Mutating a nanobody against a PINc protein

A leucine at the start of a helix is a landmark on our target, the nucleotide binding protein PINc from Methanolacinia petrolearia. Nothing here rests on binding measurements; every structure and effect is predicted.

Target sequence: MKRKIVTDSTFFFTDLPLDGDLIVPSAVFEELKDLNSKMRFEKYRESGLIVTGPDRKSVEEVKKAATKSGDISVLSATDIDVAALAYETGAAVATDDFALSNTAQHMGIEVIPLQQRAAKKKKWRYRCTGCGRYYSEPGICEVCGLEIKRKVK

Starting nanobody: QVQLVETGGGLVQAGGSLRLSCAASGNIFSIPIMGWFRQAPGKQRELVAAINRGGITDYADSVKGRFTISRDNTKGSVYLQMNSLKPEDTAVYYCAALVRLRGGELVMYWGRGTQVTVSS

Computed backbone of the complex, before any changes:
Amino acid sequence: MKRKIVTDSTFFFTDLPLDGDLIVPSAVFEELKDLNSKMRFEKYRESGLIVTGPDRKSVEEVKKAATKSGDISVLSATDIDVAALAYETGAAVATDDFALSNTAQHMGIEVIPLQQRAAKKKKWRYRCTGCGRYYSEPGICEVCGLEIKRKVK
Amino acid sequence: QVQLVETGGGLVQAGGSLRLSCAASGNIFSIPIMGWFRQAPGKQRELVAAINRGGITDYADSVKGRFTISRDNTKGSVYLQMNSLKPEDTAVYYCAALVRLRGGELVMYWGRGTQVTVSS
């Protein structure tokens, strides 16, 4: 019987394994922006990765704990969902995020470090010159193959 | 269904080069992402490189500057040019493709793998 581990999007930035049954919040796939992370996510789905969302009660308990620990203002909605899933399932949390780690520990949840990695964040400021799809960075449109340029204001 | 067929593996001395090829066939609507994974004995299968339809690439840190991924969208083929090979590159290399089927479902397919052995 393997232990349950809830992790966030940063797990998929490398191939470093976790020994356990993996669970992630539903929003994690949408946060993966690079091709390697998307491919790793799909590899894990074939291997039994569970993608789900937490109960509202569990989310409320995390928010209470994060308010008490002083981390509420710096946790993302996905971070709250990670902690909430771990709380309701009895799973550990795998993360390098300090605020999530601190909140989880405040709730008695075991924290497993992933290894320090910079996470990259972004916004829709770019548009394909062919089909008009929006992207977070310049490049070649993955659908039509034409250039993605900054949207002129 | 969908089948991926790899070629190009083999034995090579350190510092040498190999070129891997993989072709996808079957009931395919599109292939948003193609890539290469590798697995050495006793280790987890790890991502080597990926490429989307538009030619945007992503590489594992361990192969950047030495390996080049490319694809031919018309043929549904992906290639991996491996230069400056090291003994640490020894592994079974698997072609992988994230394929959109005609029903809209997105499914990952794997090749059978090809052995790459780099001797000192």

Numbering runs sequentially along each chain, without an antibody scheme. Mutations are always in the nanobody. Each mutant is built on and compared with the running best, initially the starting design, which has no reliable pose on the target.

1. Q: R53K in CDR2 joins A96M and M108L in CDR3, at positions with no known contacts. Do they weaken or strengthen predicted binding? A: They weaken it. The mutant also lacks a reliable pose, so contacts cannot say why.

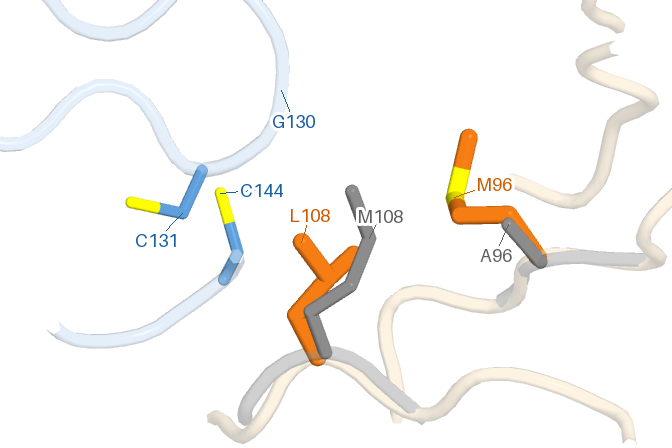
A96M and M108L near target G130, C131 and C144, with old side chains gray, new ones orange and target residues blue. Here and below, any dashes link polar atoms that lie close in one sampled model; the text follows the consensus of the predictions, so the two can differ.

2. Q: Would G35N in CDR1, with D58G and Y59R in CDR2, leave the nanobody binding any differently? A: Yes, more weakly, by prediction. Backbone flexibility and charge change together, and neither design docks clearly enough to suggest a cause.

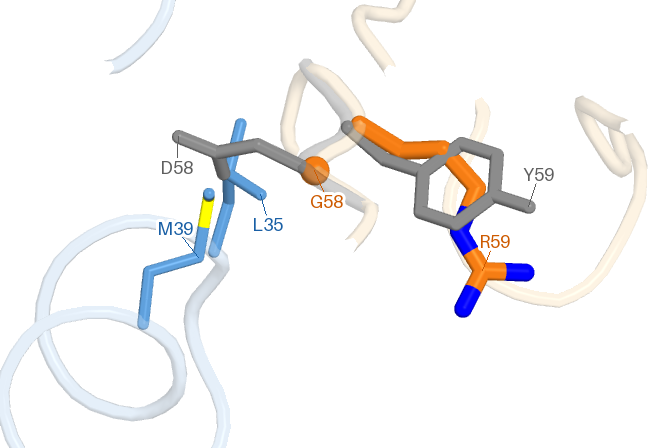
D58G and Y59R near target L35 and M39.

3. Q: Do I33Y in CDR1, G54D and Y59N, again at positions without established partners, improve predicted binding? A: No, they make it worse. The added ring and polar groups yield no dependable pose.

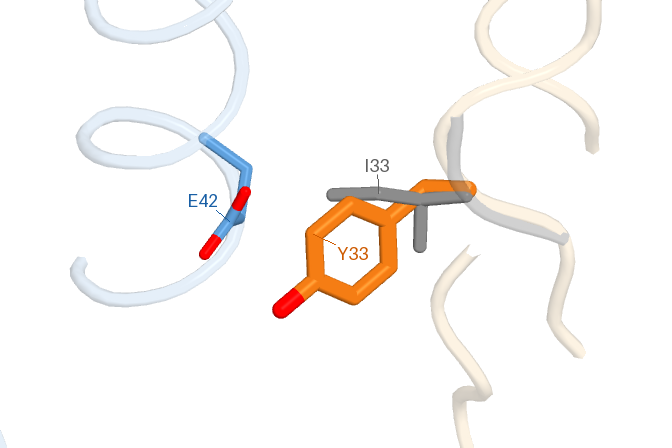
I33Y near target E42.

4. Q: D58N alone turns an acid with no known partner into an amide. Does it weaken or strengthen predicted binding? A: It weakens it. The charge may be useful, though no trustworthy pose shows how. The starting design remains the running best.

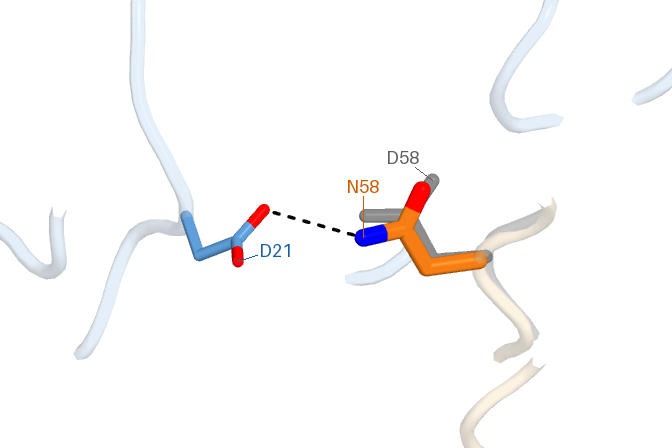
D58N near target D21.

5. Q: Would N52D, I56L and D58E, at CDR2 positions with no defined contacts, change predicted binding? A: Yes, it is stronger, and a pose emerges. D52 rests against target L35, and L56 grazes it. E58 lies against target D34 and L35 and hydrogen-bonds to the backbone of target L35 and N36, despite D34's like charge. CDR2 plausibly gains a grip on the start of the helix, though no single mutation can take credit. All three enter the running best.

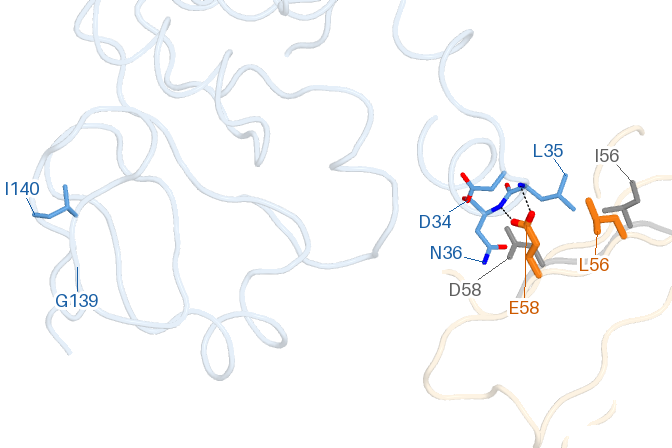
D58E and I56L with target D34, L35, N36, G139 and I140.

6. Q: Nanobody A50 sits against target L35. Does A50T improve predicted binding? A: No, it makes it far worse, and the pose is lost. A branched, polar side chain probably fits poorly where a methyl group meets the leucine.

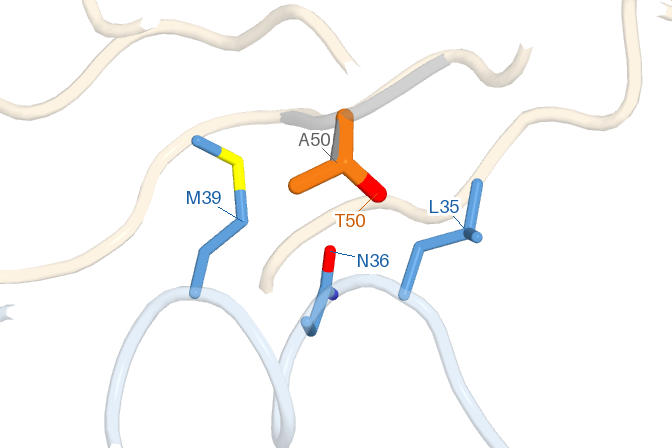
A50T overlaid beside target L35, N36 and M39.

7. Q: Nanobody I51 only brushes target L35. Does I51F weaken or strengthen predicted binding? A: It weakens it greatly, leaving no reliable pose. So light a contact explains little; the ring may instead disturb the nanobody's own packing beneath CDR2.

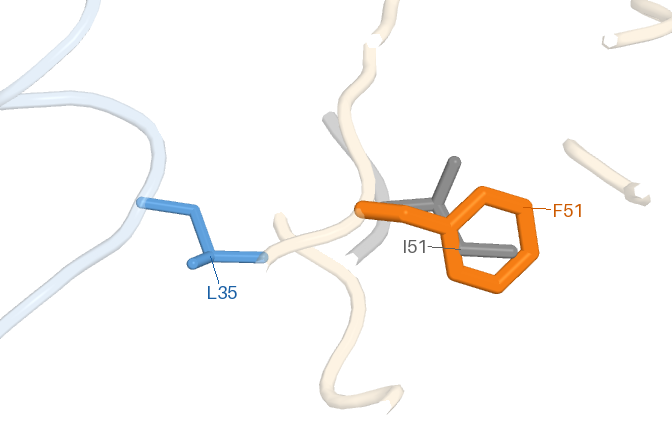
I51F overlaid beside target L35.

8. Q: Would D52G, removing a side chain that lies against target L35, leave the nanobody binding any differently? A: Yes, more weakly, in the prediction, and the pose becomes uncertain. Glycine gives up that contact and may loosen the loop.

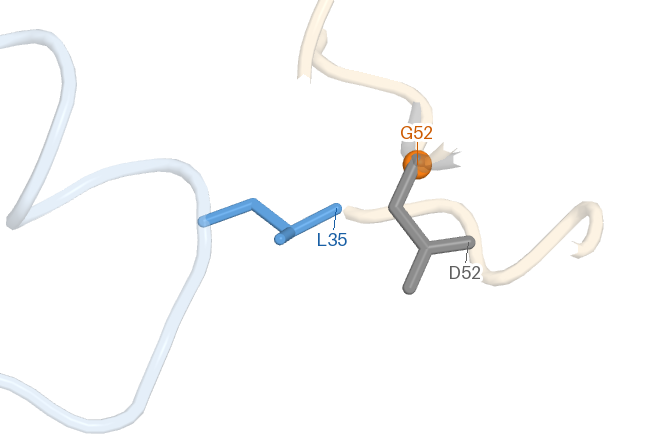
D52G overlaid beside target L35.

9. Q: Nanobody D52 meets target L35, Y59 grazes target N36, and L98 leans on target E42. Do D52N, Y59A and L98R improve predicted binding? A: No, they make it much worse, with no dependable pose. Arginine near a glutamate looks attractive, but target R45 is also nearby, and either other mutation could be responsible.

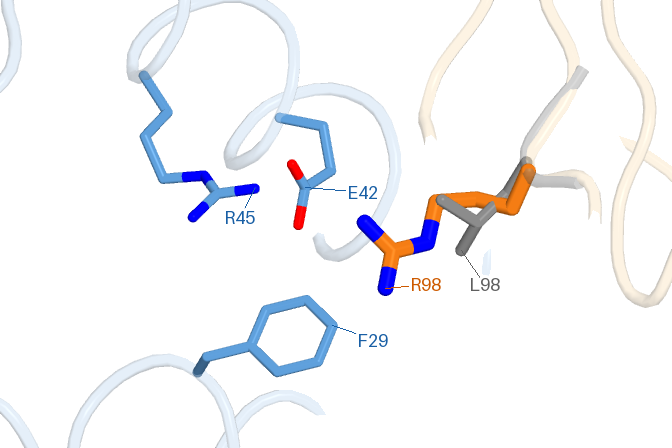
L98R overlaid beside target F29, E42 and R45.

10. Q: Nanobody A50 and D52 both contact target L35, while A97 skims target M39. Do A50V, D52E and A97L weaken or strengthen predicted binding? A: They weaken it sharply, and the pose dissolves. All three add bulk, so crowding is a reasonable guess, consistent with A50T.

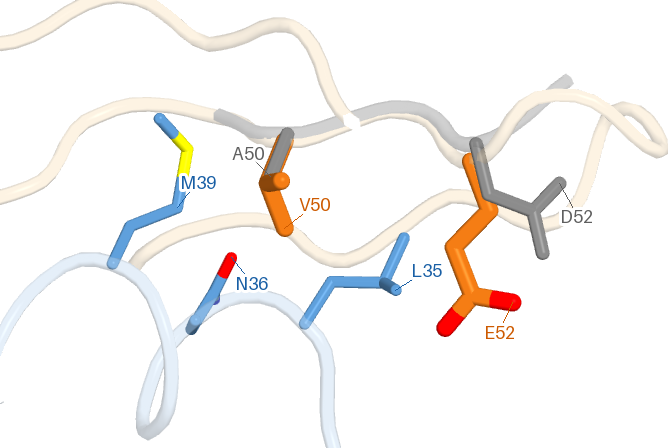
A50V and D52E overlaid beside target L35, N36 and M39.

11. Q: L106 in CDR3 has no lasting contact with the target. Would L106R change predicted binding? A: Yes, it is far stronger. R106 lies against target F29 and E42 and forms a salt bridge with E42. Its long, positively charged side chain likely supplies a second anchor, outweighing the like charge of nearby target R45. This mutant becomes the running best.

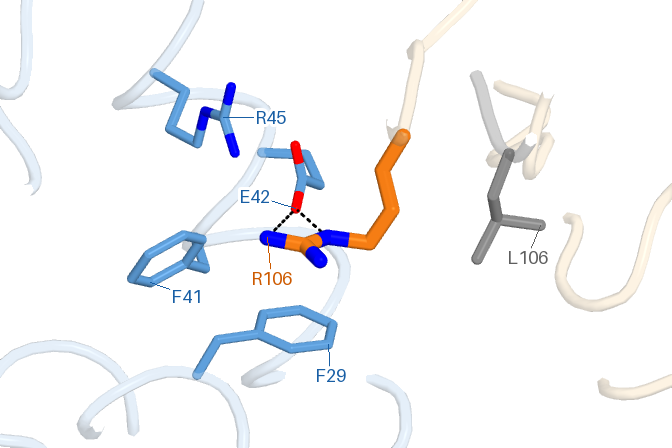
L106R with target F29, F41, E42 and R45.

12. Q: Nanobody I33 nestles against target L35, K38 and M39, M108 meets target M39 and E42, and A97 has no steady partner. Do I33D, A97S and M108N improve predicted binding? A: No, they make it far worse, and no clear pose survives. Polar groups probably make poor replacements for the nonpolar cover over target L35 and M39, though the effects cannot be separated.

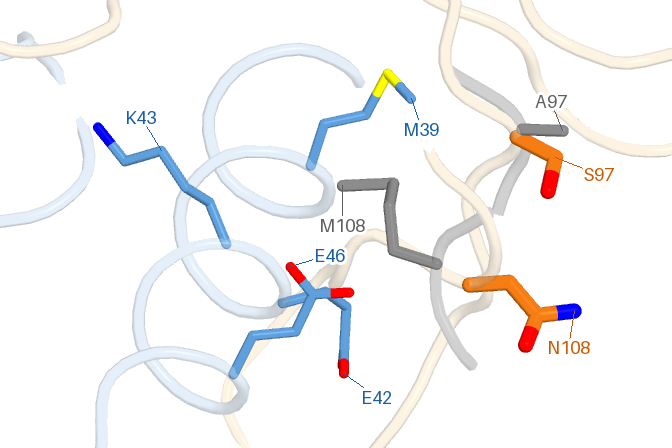
A97S and M108N overlaid beside target M39, E42, K43 and E46.

13. Q: Nanobody G35 and Y59 lightly touch target M39 and N36 respectively, and A97 makes no regular contact. Do G35L, Y59G and A97G weaken or strengthen predicted binding? A: They weaken it greatly, and the pose is lost. Leucine may crowd target M39, or the new glycines may destabilize the nanobody.

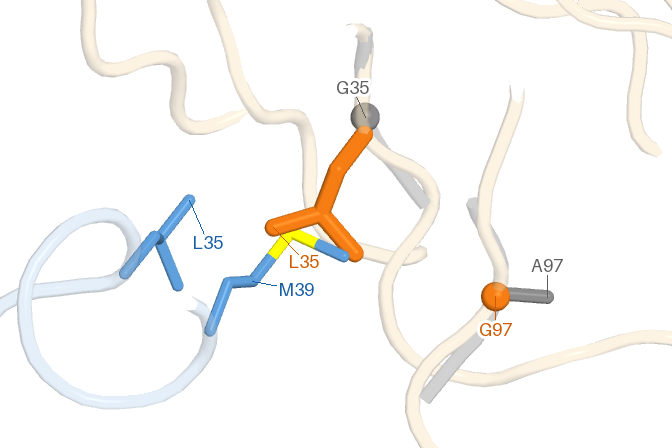
G35L and A97G overlaid beside target L35 and M39.

14. Q: Nanobody D52 contacts target L35, A96 brushes target M39, and R106 pairs with target E42. Would D52R, A96W and R106V change predicted binding? A: Yes, it is much weaker, without a credible pose. Valine cannot form the salt bridge, but the charge reversal at 52 and the bulky tryptophan are suspects too.

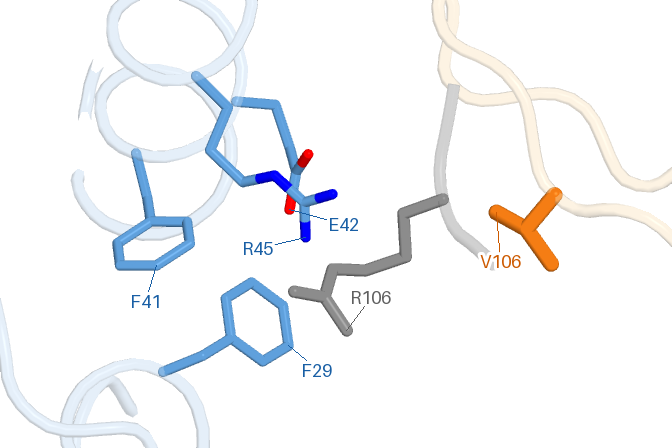
R106V overlaid beside target F29, F41, E42 and R45.

15. Q: Nanobody I33 covers target L35, K38 and M39, A96 skims M39, and R106 meets target F29 and E42. Do I33V, A96F and R106K improve predicted binding? A: No, they make it far worse, and docking becomes unreliable. Lysine keeps the charge but lacks arginine's flat, hydrogen-bonding tip. With a shorter side chain at 33 and a ring at 96 alongside, however, it is not tested on its own.

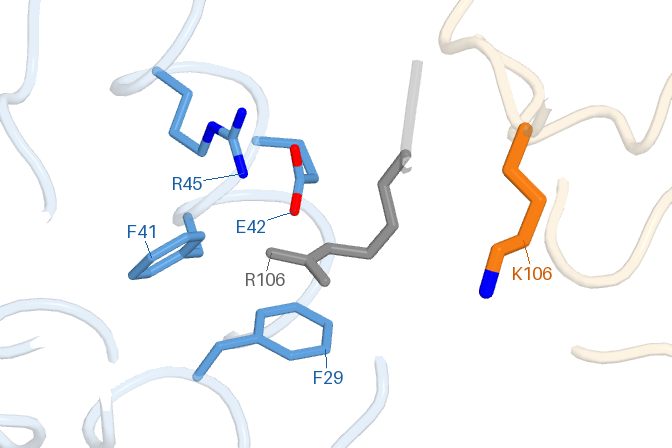
R106K overlaid beside target F29, F41, E42 and R45.

16. Q: Nanobody E58 lies against target D34 and L35 and hydrogen-bonds to the backbone of target L35 and N36. Does E58D weaken or strengthen predicted binding? A: Neither; it's steady. D58 keeps those backbone bonds, trades packing on D34 for N36, and adds a hydrogen bond to N36. Nanobody L56 reaches target V143, T57 bonds to target E142, and Y59's backbone bonds to target N36. The extra contacts bring no clear gain, suggesting either acid serves. The running best keeps E58.

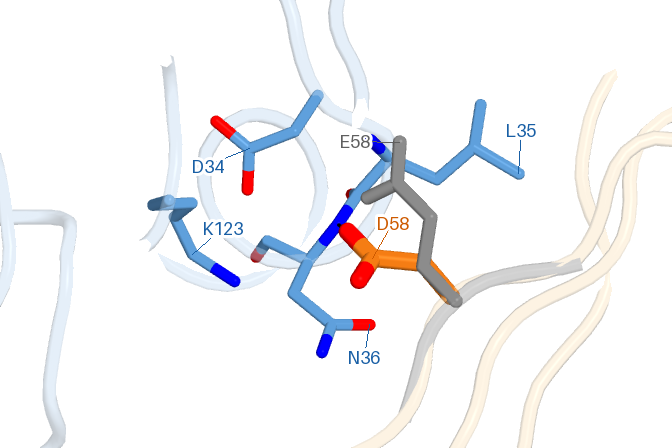
E58D with target D34, L35, N36 and K123.

17. Q: Nanobody E58 makes its backbone bonds close to the negative charge of target D34. Would the neutral E58N leave the nanobody binding any differently? A: Yes, more weakly, by prediction. N58 keeps those bonds and Y59's backbone gains one to target N36, but nanobody Q44 loses its bond to the backbone of target D15. Backbone NH groups at a helix start often favor a carboxylate, which may matter more than relieving repulsion.

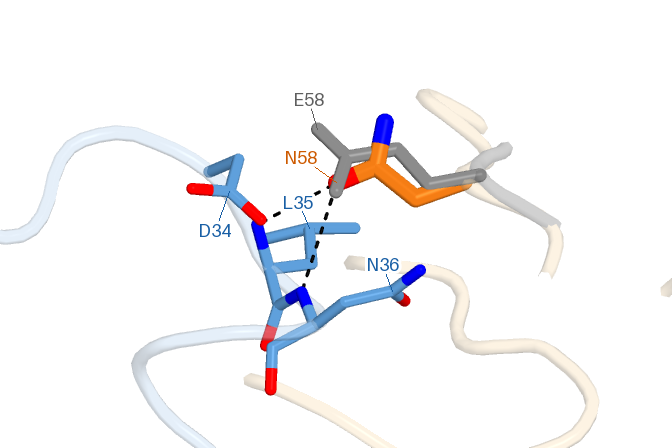
E58N with target D34, L35 and N36.

18. Q: Nanobody P32 has no steady partner, E58 holds the backbone of target L35 and N36, and M108 rests on target M39 and E42. Do P32E, E58D and M108F improve predicted binding? A: Yes. F108 keeps methionine's contacts and adds target K43, while E32 finds no regular partner. D58 and its neighbors make the contacts seen in mutant 16, and nanobody L47 leaves target M39. Since E58D alone is neutral, the ring's broader packing is a plausible reason, but P32E or the combination may contribute. All three are kept.

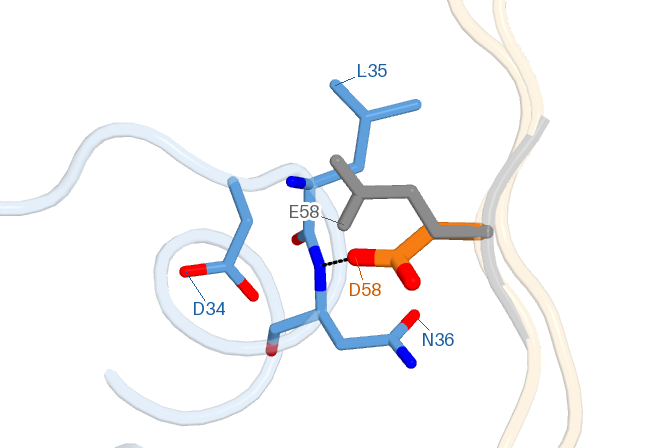
E58D with target D34, L35 and N36.

Mutant 18 is the overall best, with a confidently modelled interface and far better predicted binding than the start. It carries P32E, N52D, I56L, L106R and M108F, with position 58 back at aspartate.

Final nanobody: QVQLVETGGGLVQAGGSLRLSCAASGNIFSIEIMGWFRQAPGKQRELVAAIDRGGLTDYADSVKGRFTISRDNTKGSVYLQMNSLKPEDTAVYYCAALVRLRGGERVFYWGRGTQVTVSS

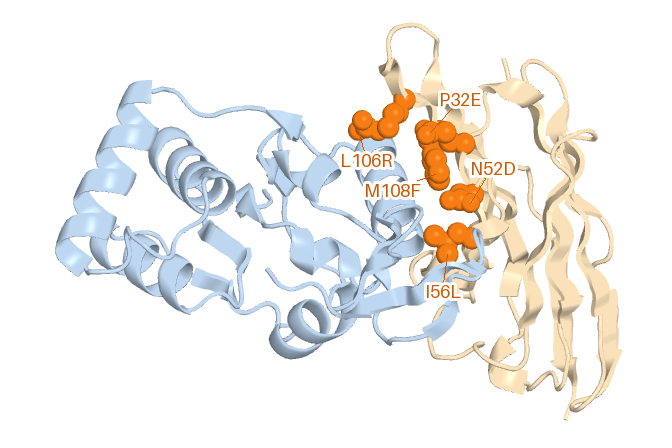
The final complex, with the target pale blue, the nanobody pale orange and side chains that differ from the start as orange spheres.

What does this target want? The predictions favor a nonpolar cover for target L35 and M39, supplied by nanobody I33, a small A50, L56, F108 and framework F37. They favor an acid at 58, against the backbone of target L35 and N36, and aspartate at 52, which in the final model also forms a salt bridge with target R133. Farther along the helix, arginine at 106 gives the clearest single gain, meeting target F29 and E42. Nanobody L98 and W110 add packing on target E42 and K43 respectively.

The predictions argue against enlarging 50 or 51, stripping the side chain from 52, and neutralizing 58. Bulk at 35 or 96 and polar residues at 33 or 108 also look risky, although that evidence comes only from combined mutations.